A lone tyrosine stands out at this site: it is the only one there, an aromatic ring set among acidic side chains on a helix. The target is the DNA mismatch repair protein MutS from Mycoplasmatota, possibly just one domain of it, and the binder is a nanobody. Every structure and every outcome described here was computed; nothing was measured.

Target sequence: MFCIDLHGYDVNQAISKLEIALFEAQEQGYDMLEIITGNGMGVLKVVVEEYLREGNYEWEIERQGVYLVYLQN

Starting nanobody: QVQLQESGGGLVQAGGSLRLSCAASGNTSSIILIGWYRQAPGKEREFVAGIFGTLPISADSVKGRFTISRDNAKNTVYLQMNSLKPEDTAVYYCAALLRGSPDSYWGQGTQVTVSS

That tyrosine is Tyr51 of the target. Around it lie the target's acidic Glu19, Glu50 and Glu54, and beside them runs a nonpolar strip of Val11, Ile15, Val43, Val46 and Val47. Asp10 and Asn12 add polar groups at one end. The starting nanobody set Phe52 against Ile15, Val47, Glu50 and Tyr51, and Leu33 against Val11 and Asn12. Its framework Arg45 formed a salt bridge with Asp10. Residues are numbered sequentially along each chain.

### Design 1: positions 55, 59 and 99

The swaps were p.Leu55Ile, p.Ala59Arg and p.Arg99Ser. In the binder, Leu55 packed against target Glu50, Ala59 grazed Val43, and Arg99 lay lightly against Glu19 and Tyr51. Compared with the incumbent, here the starting nanobody, this design was predicted to be much worse, so the incumbent stayed. The new side chains could not be placed reliably, so contacts cannot explain the fall. Losing a positive charge near Glu19 may have contributed.

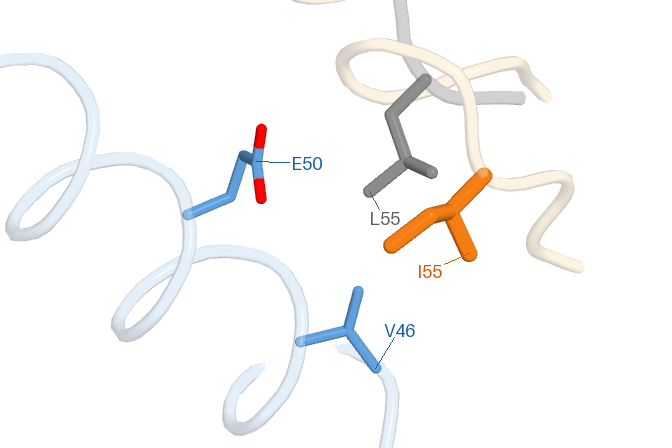
Close-up of p.Leu55Ile, with the old side chain in gray, the new one in orange and target residues Val46 and Glu50 in blue. These views use one predicted model apiece and draw its polar contacts as dashes; the text counts only contacts that most of the models share.

### Design 2: positions 52, 58 and 100

Next came p.Phe52Tyr, p.Ser58Trp and p.Gly100Arg. Phe52 packed on Ile15, Val47, Glu50 and Tyr51; Ser58 just reached Val43; the backbone of Gly100 hydrogen-bonded to Glu19. Together, these swaps were predicted to hurt binding to the target, and the incumbent was kept. Tyr52 no longer packed on Tyr51, Arg100 kept only a light touch on Glu19, and Trp58 gained nothing beyond Val43. Binder Ile32 also lost Tyr51. The thinner contact around Tyr51 and Glu19 is a likely reason.

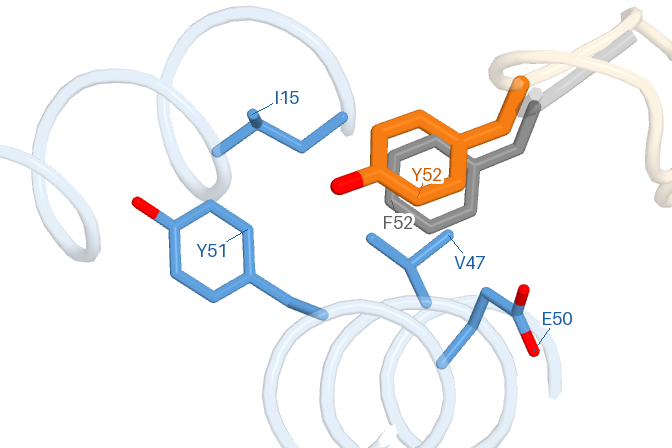
Close-up of p.Phe52Tyr, with target residues Ile15, Val47, Glu50 and Tyr51.

### Design 3: positions 33, 59 and 102

This design carried p.Leu33Ser, p.Ala59Leu and p.Pro102Ser. Leu33 packed on Val11 and Asn12, Ala59 brushed Val43, and Pro102 brushed Ser16. Predicted binding was strongly weakened relative to the incumbent, which remained unchanged. No dependable placement emerged for the new side chains. Serine is small and polar, so it probably covers the nonpolar surface near Val11 poorly, though the other two swaps may share the blame.

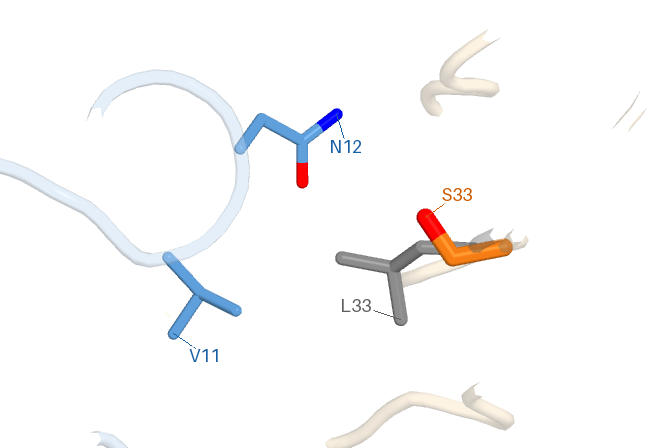
Close-up of p.Leu33Ser, laid onto the earlier design's pose, with target residues Val11 and Asn12.

### Design 4: positions 32, 100 and 102

The swaps were p.Ile32Val, p.Gly100Val and p.Pro102Ser. Ile32 packed on Tyr51, the backbone of Gly100 hydrogen-bonded to Glu19, and Pro102 skimmed Ser16. The computed verdict was a severely impaired binder, and the incumbent again held its place. The interface could not be positioned with confidence. Valine is shorter than isoleucine and may have reached Tyr51 less well, but nothing here separates the three swaps.

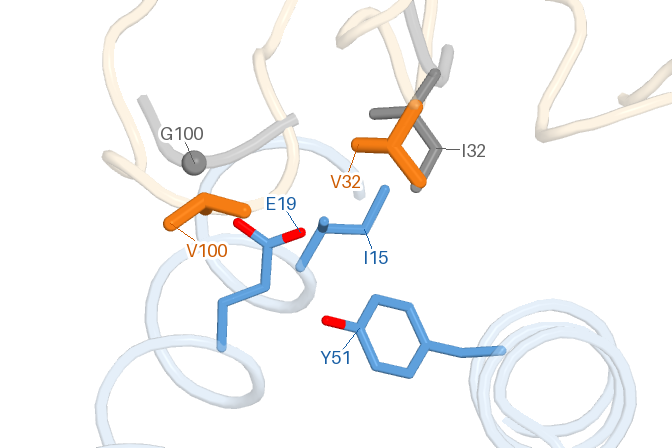
Close-up of p.Ile32Val and p.Gly100Val, with target residues Ile15, Glu19 and Tyr51.

### Design 5: positions 53, 54 and 55

Three neighbors changed: p.Gly53Leu, p.Thr54Lys and p.Leu55Ala. Gly53 and Thr54 had no steady target contact, while Leu55 packed on Glu50. What the swaps did to predicted binding, relative to the incumbent, was improve it, so all three were carried forward. Leu53 now packed on Glu50, Tyr51 and Glu54, Lys54 lightly touched Glu50, and Ala55 still packed on Glu50. Binder Ile57 gained Val46. In exchange, Leu33 gave up Val11 and Asn12, and Tyr37 lost a hydrogen bond to Asp10. The new nonpolar contact from Leu53 is a plausible source of the gain.

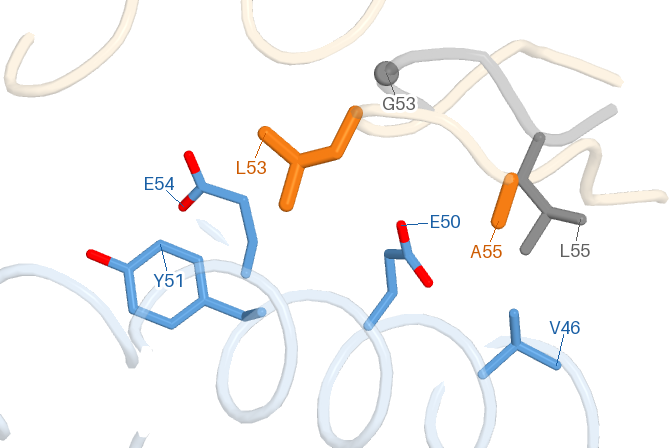
Close-up of p.Gly53Leu and p.Leu55Ala, with target residues Val46, Glu50, Tyr51 and Glu54.

### Design 6: positions 52, 59 and 104

Here the swaps were p.Phe52Trp, p.Ala59Ser and p.Ser104Arg. Phe52 still covered Ile15, Val47, Glu50 and Tyr51, Ala59 sat at the edge of Val43, and Ser104 hydrogen-bonded to Asn12. When they were introduced into the incumbent, predicted binding declined sharply, and none was kept. The altered site had no trustworthy placement. Tryptophan and arginine are both much larger than the residues they replaced, so crowding is one possible cause.

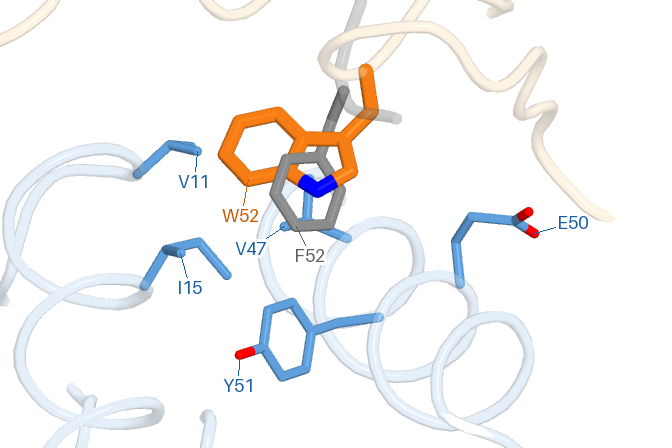
Close-up of p.Phe52Trp, with target residues Val11, Ile15, Val47, Glu50 and Tyr51.

### Design 7: positions 33, 59 and 100

This one combined p.Leu33Tyr, p.Ala59Asp and p.Gly100Arg. In the incumbent, Leu33 packed on Ile15, Ala59 touched Val43 slightly, and the backbone of residue 100 hydrogen-bonded to Glu19. Against the incumbent, the design was predicted to be about equivalent, and it was not adopted. Tyr33 packed on Val11 and Ile15, Arg100 preserved the backbone bond, and Asp59 had no steady contact. Ile32 lost Tyr51, and Tyr37 lost a hydrogen bond to the backbone of Asn12. The wider reach of the tyrosine ring may have offset those losses.

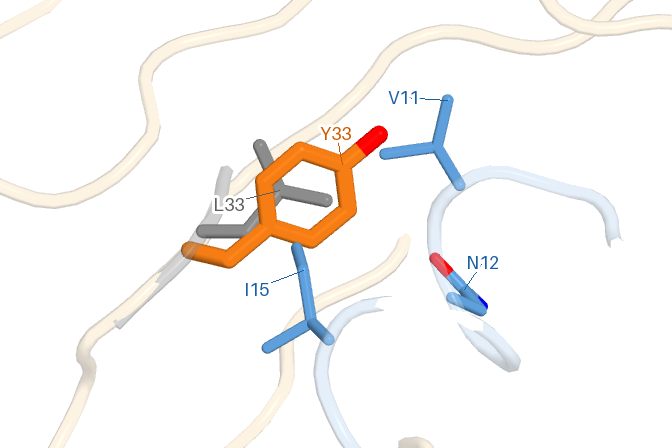
Close-up of p.Leu33Tyr, with target residues Val11, Asn12 and Ile15.

### Design 8: positions 33, 100 and 101

The swaps were p.Leu33Glu, p.Gly100Glu and p.Ser101Tyr. Leu33 packed on Ile15, the backbone of Gly100 bonded to Glu19, and Ser101 made slight contact with Ser16 and Glu19. They were predicted to hurt binding badly, and the incumbent stood. The new side chains had no reliable position. Two added negative charges, one on nonpolar Ile15 and one near acidic Glu19, probably suit this surface poorly.

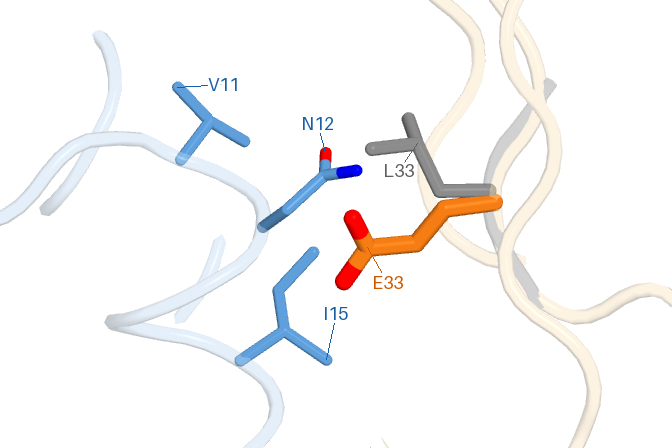
Close-up of p.Leu33Glu, laid onto the earlier design's pose, with target residues Val11, Asn12 and Ile15.

### Design 9: positions 32 and 59

Two swaps were made, p.Ile32Tyr and p.Ala59Val. Ile32 packed on Ile15 and Tyr51; Ala59 only just met Val43. Binding was predicted to be greatly weakened relative to the incumbent, which was retained. Yet Tyr32 packed on Ile15, Glu19 and Tyr51, and Tyr37 regained a hydrogen bond to Asp10. Val59 had no steady contact, and Leu53 lost Tyr51. These modest changes do not explain so large a fall.

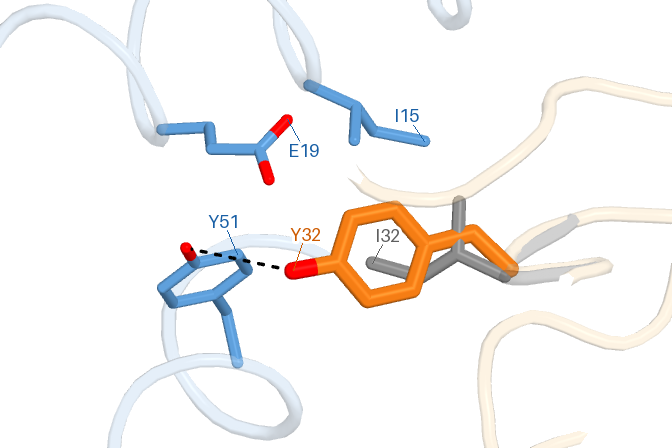
Close-up of p.Ile32Tyr, with target residues Ile15, Glu19 and Tyr51.

### Design 10: positions 33, 102 and 104

The swaps were p.Leu33Phe, p.Pro102Glu and p.Ser104Thr. Leu33 packed on Ile15, Pro102 hardly met Ser16, and Ser104 hydrogen-bonded to Asn12. The computed verdict was an improved binder, and all three swaps entered the incumbent. Phe33 packed on Val11, Asn12 and Ile15, Glu102 packed on Ile20, and Thr104 kept the bond to Asn12. Ile32 lost Tyr51. The larger nonpolar ring at 33 likely helped, though its share cannot be isolated.

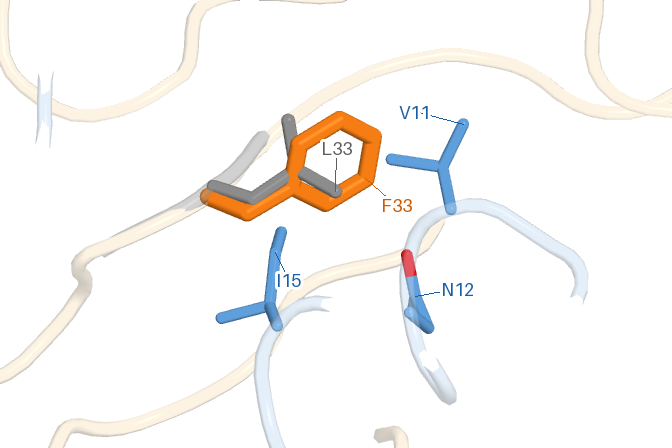
Close-up of p.Leu33Phe, with target residues Val11, Asn12 and Ile15.

### Design 11: positions 57 and 100

This design paired p.Ile57Leu with p.Gly100Phe. Ile57 packed on Val43 and Val46, and the backbone of Gly100 hydrogen-bonded to Glu19. The effect on predicted binding, relative to the incumbent, was to improve it, and both swaps were kept. Leu57 added Val47, while Phe100 kept the backbone bond and packed on Glu19 and Phe23. Ile32 recovered Tyr51, Leu97 gained Ser16, and Tyr37 gained a hydrogen bond to the backbone of Val11; Arg99 lost a salt bridge with Glu54. Added nonpolar contact is the likely reason.

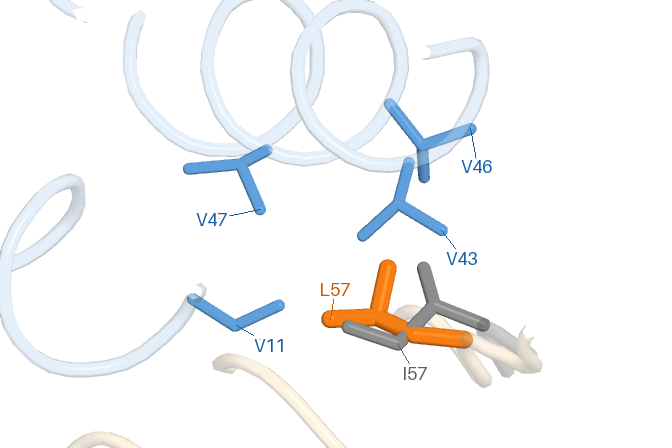
Close-up of p.Ile57Leu, with target residues Val11, Val43, Val46 and Val47.

### Design 12: positions 52 and 54

The swaps were p.Phe52Leu and p.Lys54Gln. Phe52 packed on Ile15, Val47, Glu50 and Tyr51. Lys54 formed a salt bridge with Glu54 and a backbone hydrogen bond to Glu50. With both introduced into the incumbent, predicted binding declined, and neither was kept. Leu52 lost Glu50, and Gln54 only grazed Glu54. Ile32 lost Tyr51, Leu53 lost Glu50, and Leu57 lost Val47. Glutamine is uncharged and cannot form the salt bridge, which probably contributed.

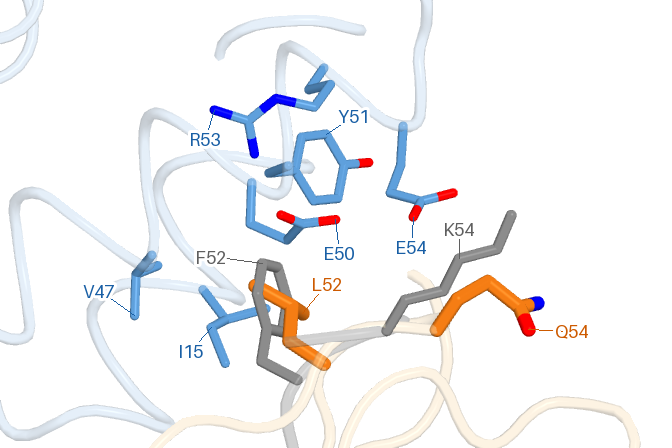
Close-up of p.Phe52Leu and p.Lys54Gln, with target residues Ile15, Val47, Glu50, Tyr51, Arg53 and Glu54.

### Design 13: positions 95 and 101

Here p.Ala95Gln joined p.Ser101Thr. Ala95 had marginal contact with Asn12, and the backbone of Ser101 hydrogen-bonded to Ser16. Set against the incumbent, the design was predicted to be equivalent, and the incumbent was left as it was. Gln95 hydrogen-bonded to Asn12, and Thr101 kept the backbone bond. Tyr37 gained a hydrogen bond to Asp10 but lost those to the backbones of Val11 and Asn12, along with its packing on Asn12. The polar gains and losses may simply have balanced.

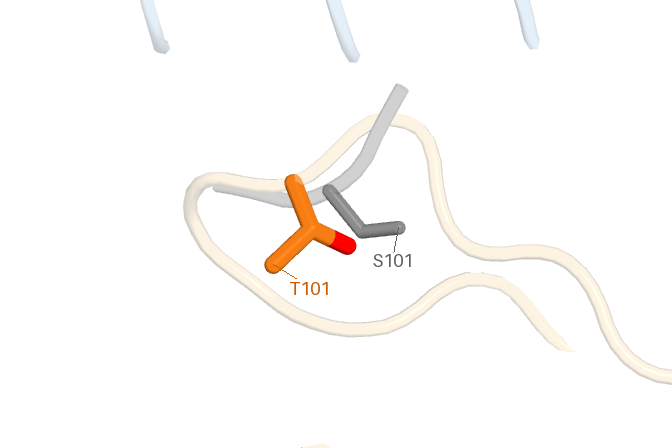
Close-up of p.Ser101Thr, with no target residue close enough to be drawn.

### Design 14: positions 52, 102 and 104

The swaps were p.Phe52Tyr, p.Glu102Ala and p.Thr104Ala. Phe52 held its four contacts, Glu102 packed on Ile20, and Thr104 hydrogen-bonded to Asn12. They were predicted to hurt binding severely, and the incumbent was unchanged. Tyr52 kept all four contacts and added a hydrogen bond to Glu19. Ala102 dropped Ile20 for a slight touch on Ser16, and Ala104 barely met Asn12. Ile32 lost Tyr51, and Tyr37 traded its bond to the backbone of Val11 and its packing on Asn12 for a bond to Asp10. Alanine's side chain cannot hydrogen-bond, so the loss at 104 is a reasonable suspect.

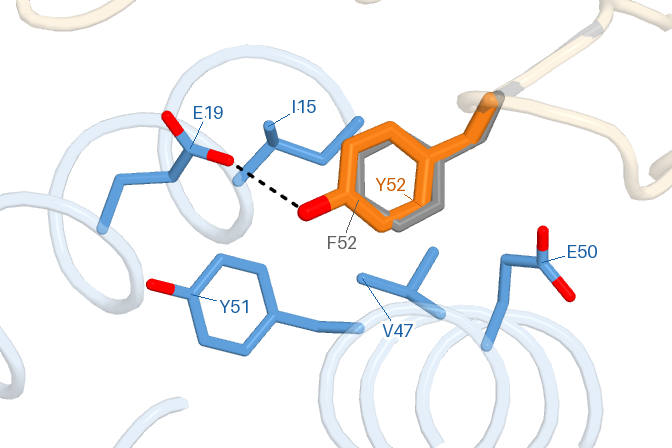
Close-up of p.Phe52Tyr, with target residues Ile15, Glu19, Val47, Glu50 and Tyr51.

### Design 15: positions 58, 97 and 100

This design held p.Ser58Glu, p.Leu97Arg and p.Phe100Tyr. Ser58 lightly touched Val43, Leu97 packed on Asn12, Ile15 and Ser16, and Phe100 packed on Glu19 and Phe23 with its backbone bonded to Glu19. Predicted binding was unchanged relative to the incumbent, which stayed in place. Arg97 lost only Ser16, and Glu58 still just touched Val43. Tyr100 kept Glu19, lost Phe23 and hydrogen-bonded to Tyr51. Arg99 gained a salt bridge with Glu54, while Tyr37 exchanged its backbone bonds and Asn12 packing for a bond to Asp10. New polar contacts may have made up for the lost ones.

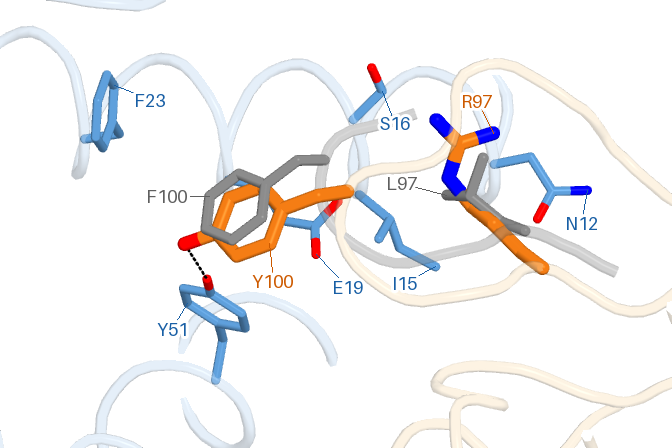
Close-up of p.Leu97Arg and p.Phe100Tyr, with target residues Asn12, Ile15, Ser16, Glu19, Phe23 and Tyr51.

### Design 16: positions 32 and 54

The swaps were p.Ile32Lys and p.Lys54Leu. Ile32 packed on Ile15 and Tyr51; Lys54 had its salt bridge with Glu54 and backbone bond to Glu50. The computed verdict was an impaired binder, and the incumbent stood. Lys32 packed on Ile15 and Glu19 and formed a salt bridge with Glu19, but lost Tyr51. Leu54 kept only the backbone bond. Arg99 lost its salt bridge with Glu19, Leu97 lost Ser16, and Tyr37 lost the backbone of Val11. The new charge pair at Glu19 thus came as another vanished, and uncharged Leu54 could not replace the one at Glu54.

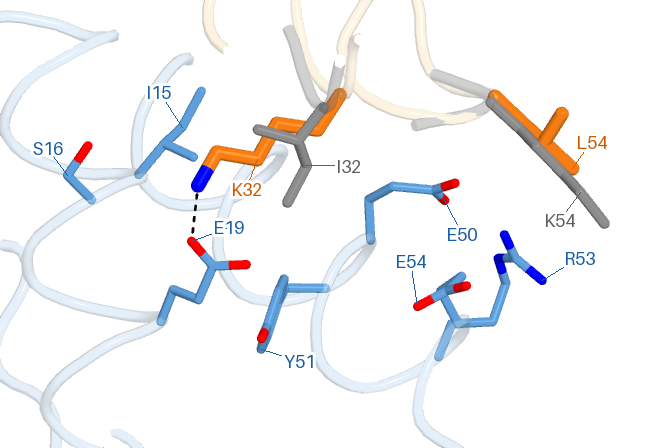
Close-up of p.Ile32Lys and p.Lys54Leu, with target residues Ile15, Ser16, Glu19, Glu50, Tyr51, Arg53 and Glu54.

### The best design and what the target wants

Design 11 finished as the overall best, predicted to bind far better than the starting nanobody. It carries Phe33, Leu53, Lys54, Ala55, Leu57, Phe100, Glu102 and Thr104.

Final nanobody: QVQLQESGGGLVQAGGSLRLSCAASGNTSSIIFIGWYRQAPGKEREFVAGIFLKAPLSADSVKGRFTISRDNAKNTVYLQMNSLKPEDTAVYYCAALLRFSEDTYWGQGTQVTVSS

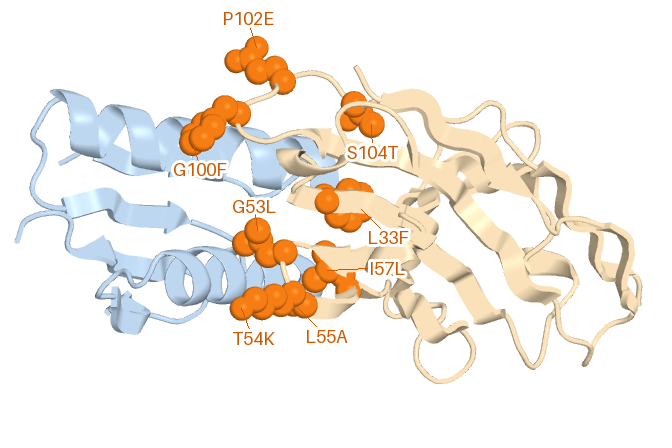
The whole final complex, with the target in pale blue, the binder in pale orange and the side chains that differ from the start as orange spheres.

For this target, the predictions favor a nonpolar binder core with charge placed at its rim. Position 33 wants a broad, mostly nonpolar side chain over Val11 and Ile15: phenylalanine was in an improved design and tyrosine in an equivalent one, while serine and glutamate appeared in large losses. Phe52 is best left alone, since tyrosine, tryptophan and leucine all came with declines, though never as single swaps. Ile32 looks similar: valine, tyrosine and lysine each accompanied a loss.

Leucine at 53 and 57 suits the surface around Tyr51 and the valines. Lysine at 54 suits acidic Glu54, and both designs that removed it were predicted to be weaker. Position 100 tolerates size, with phenylalanine, tyrosine and arginine all appearing in designs that held or improved, provided its backbone keeps the bond to Glu19. Glutamate there, facing another acid, is best avoided. Position 104 favors a small hydroxyl side chain, serine or threonine, near Asn12; arginine and alanine came with large losses.

Ala59 is safest unchanged, since only aspartate was tolerated there. Most swaps were tested in company, so these remain preferences to test, not settled rules.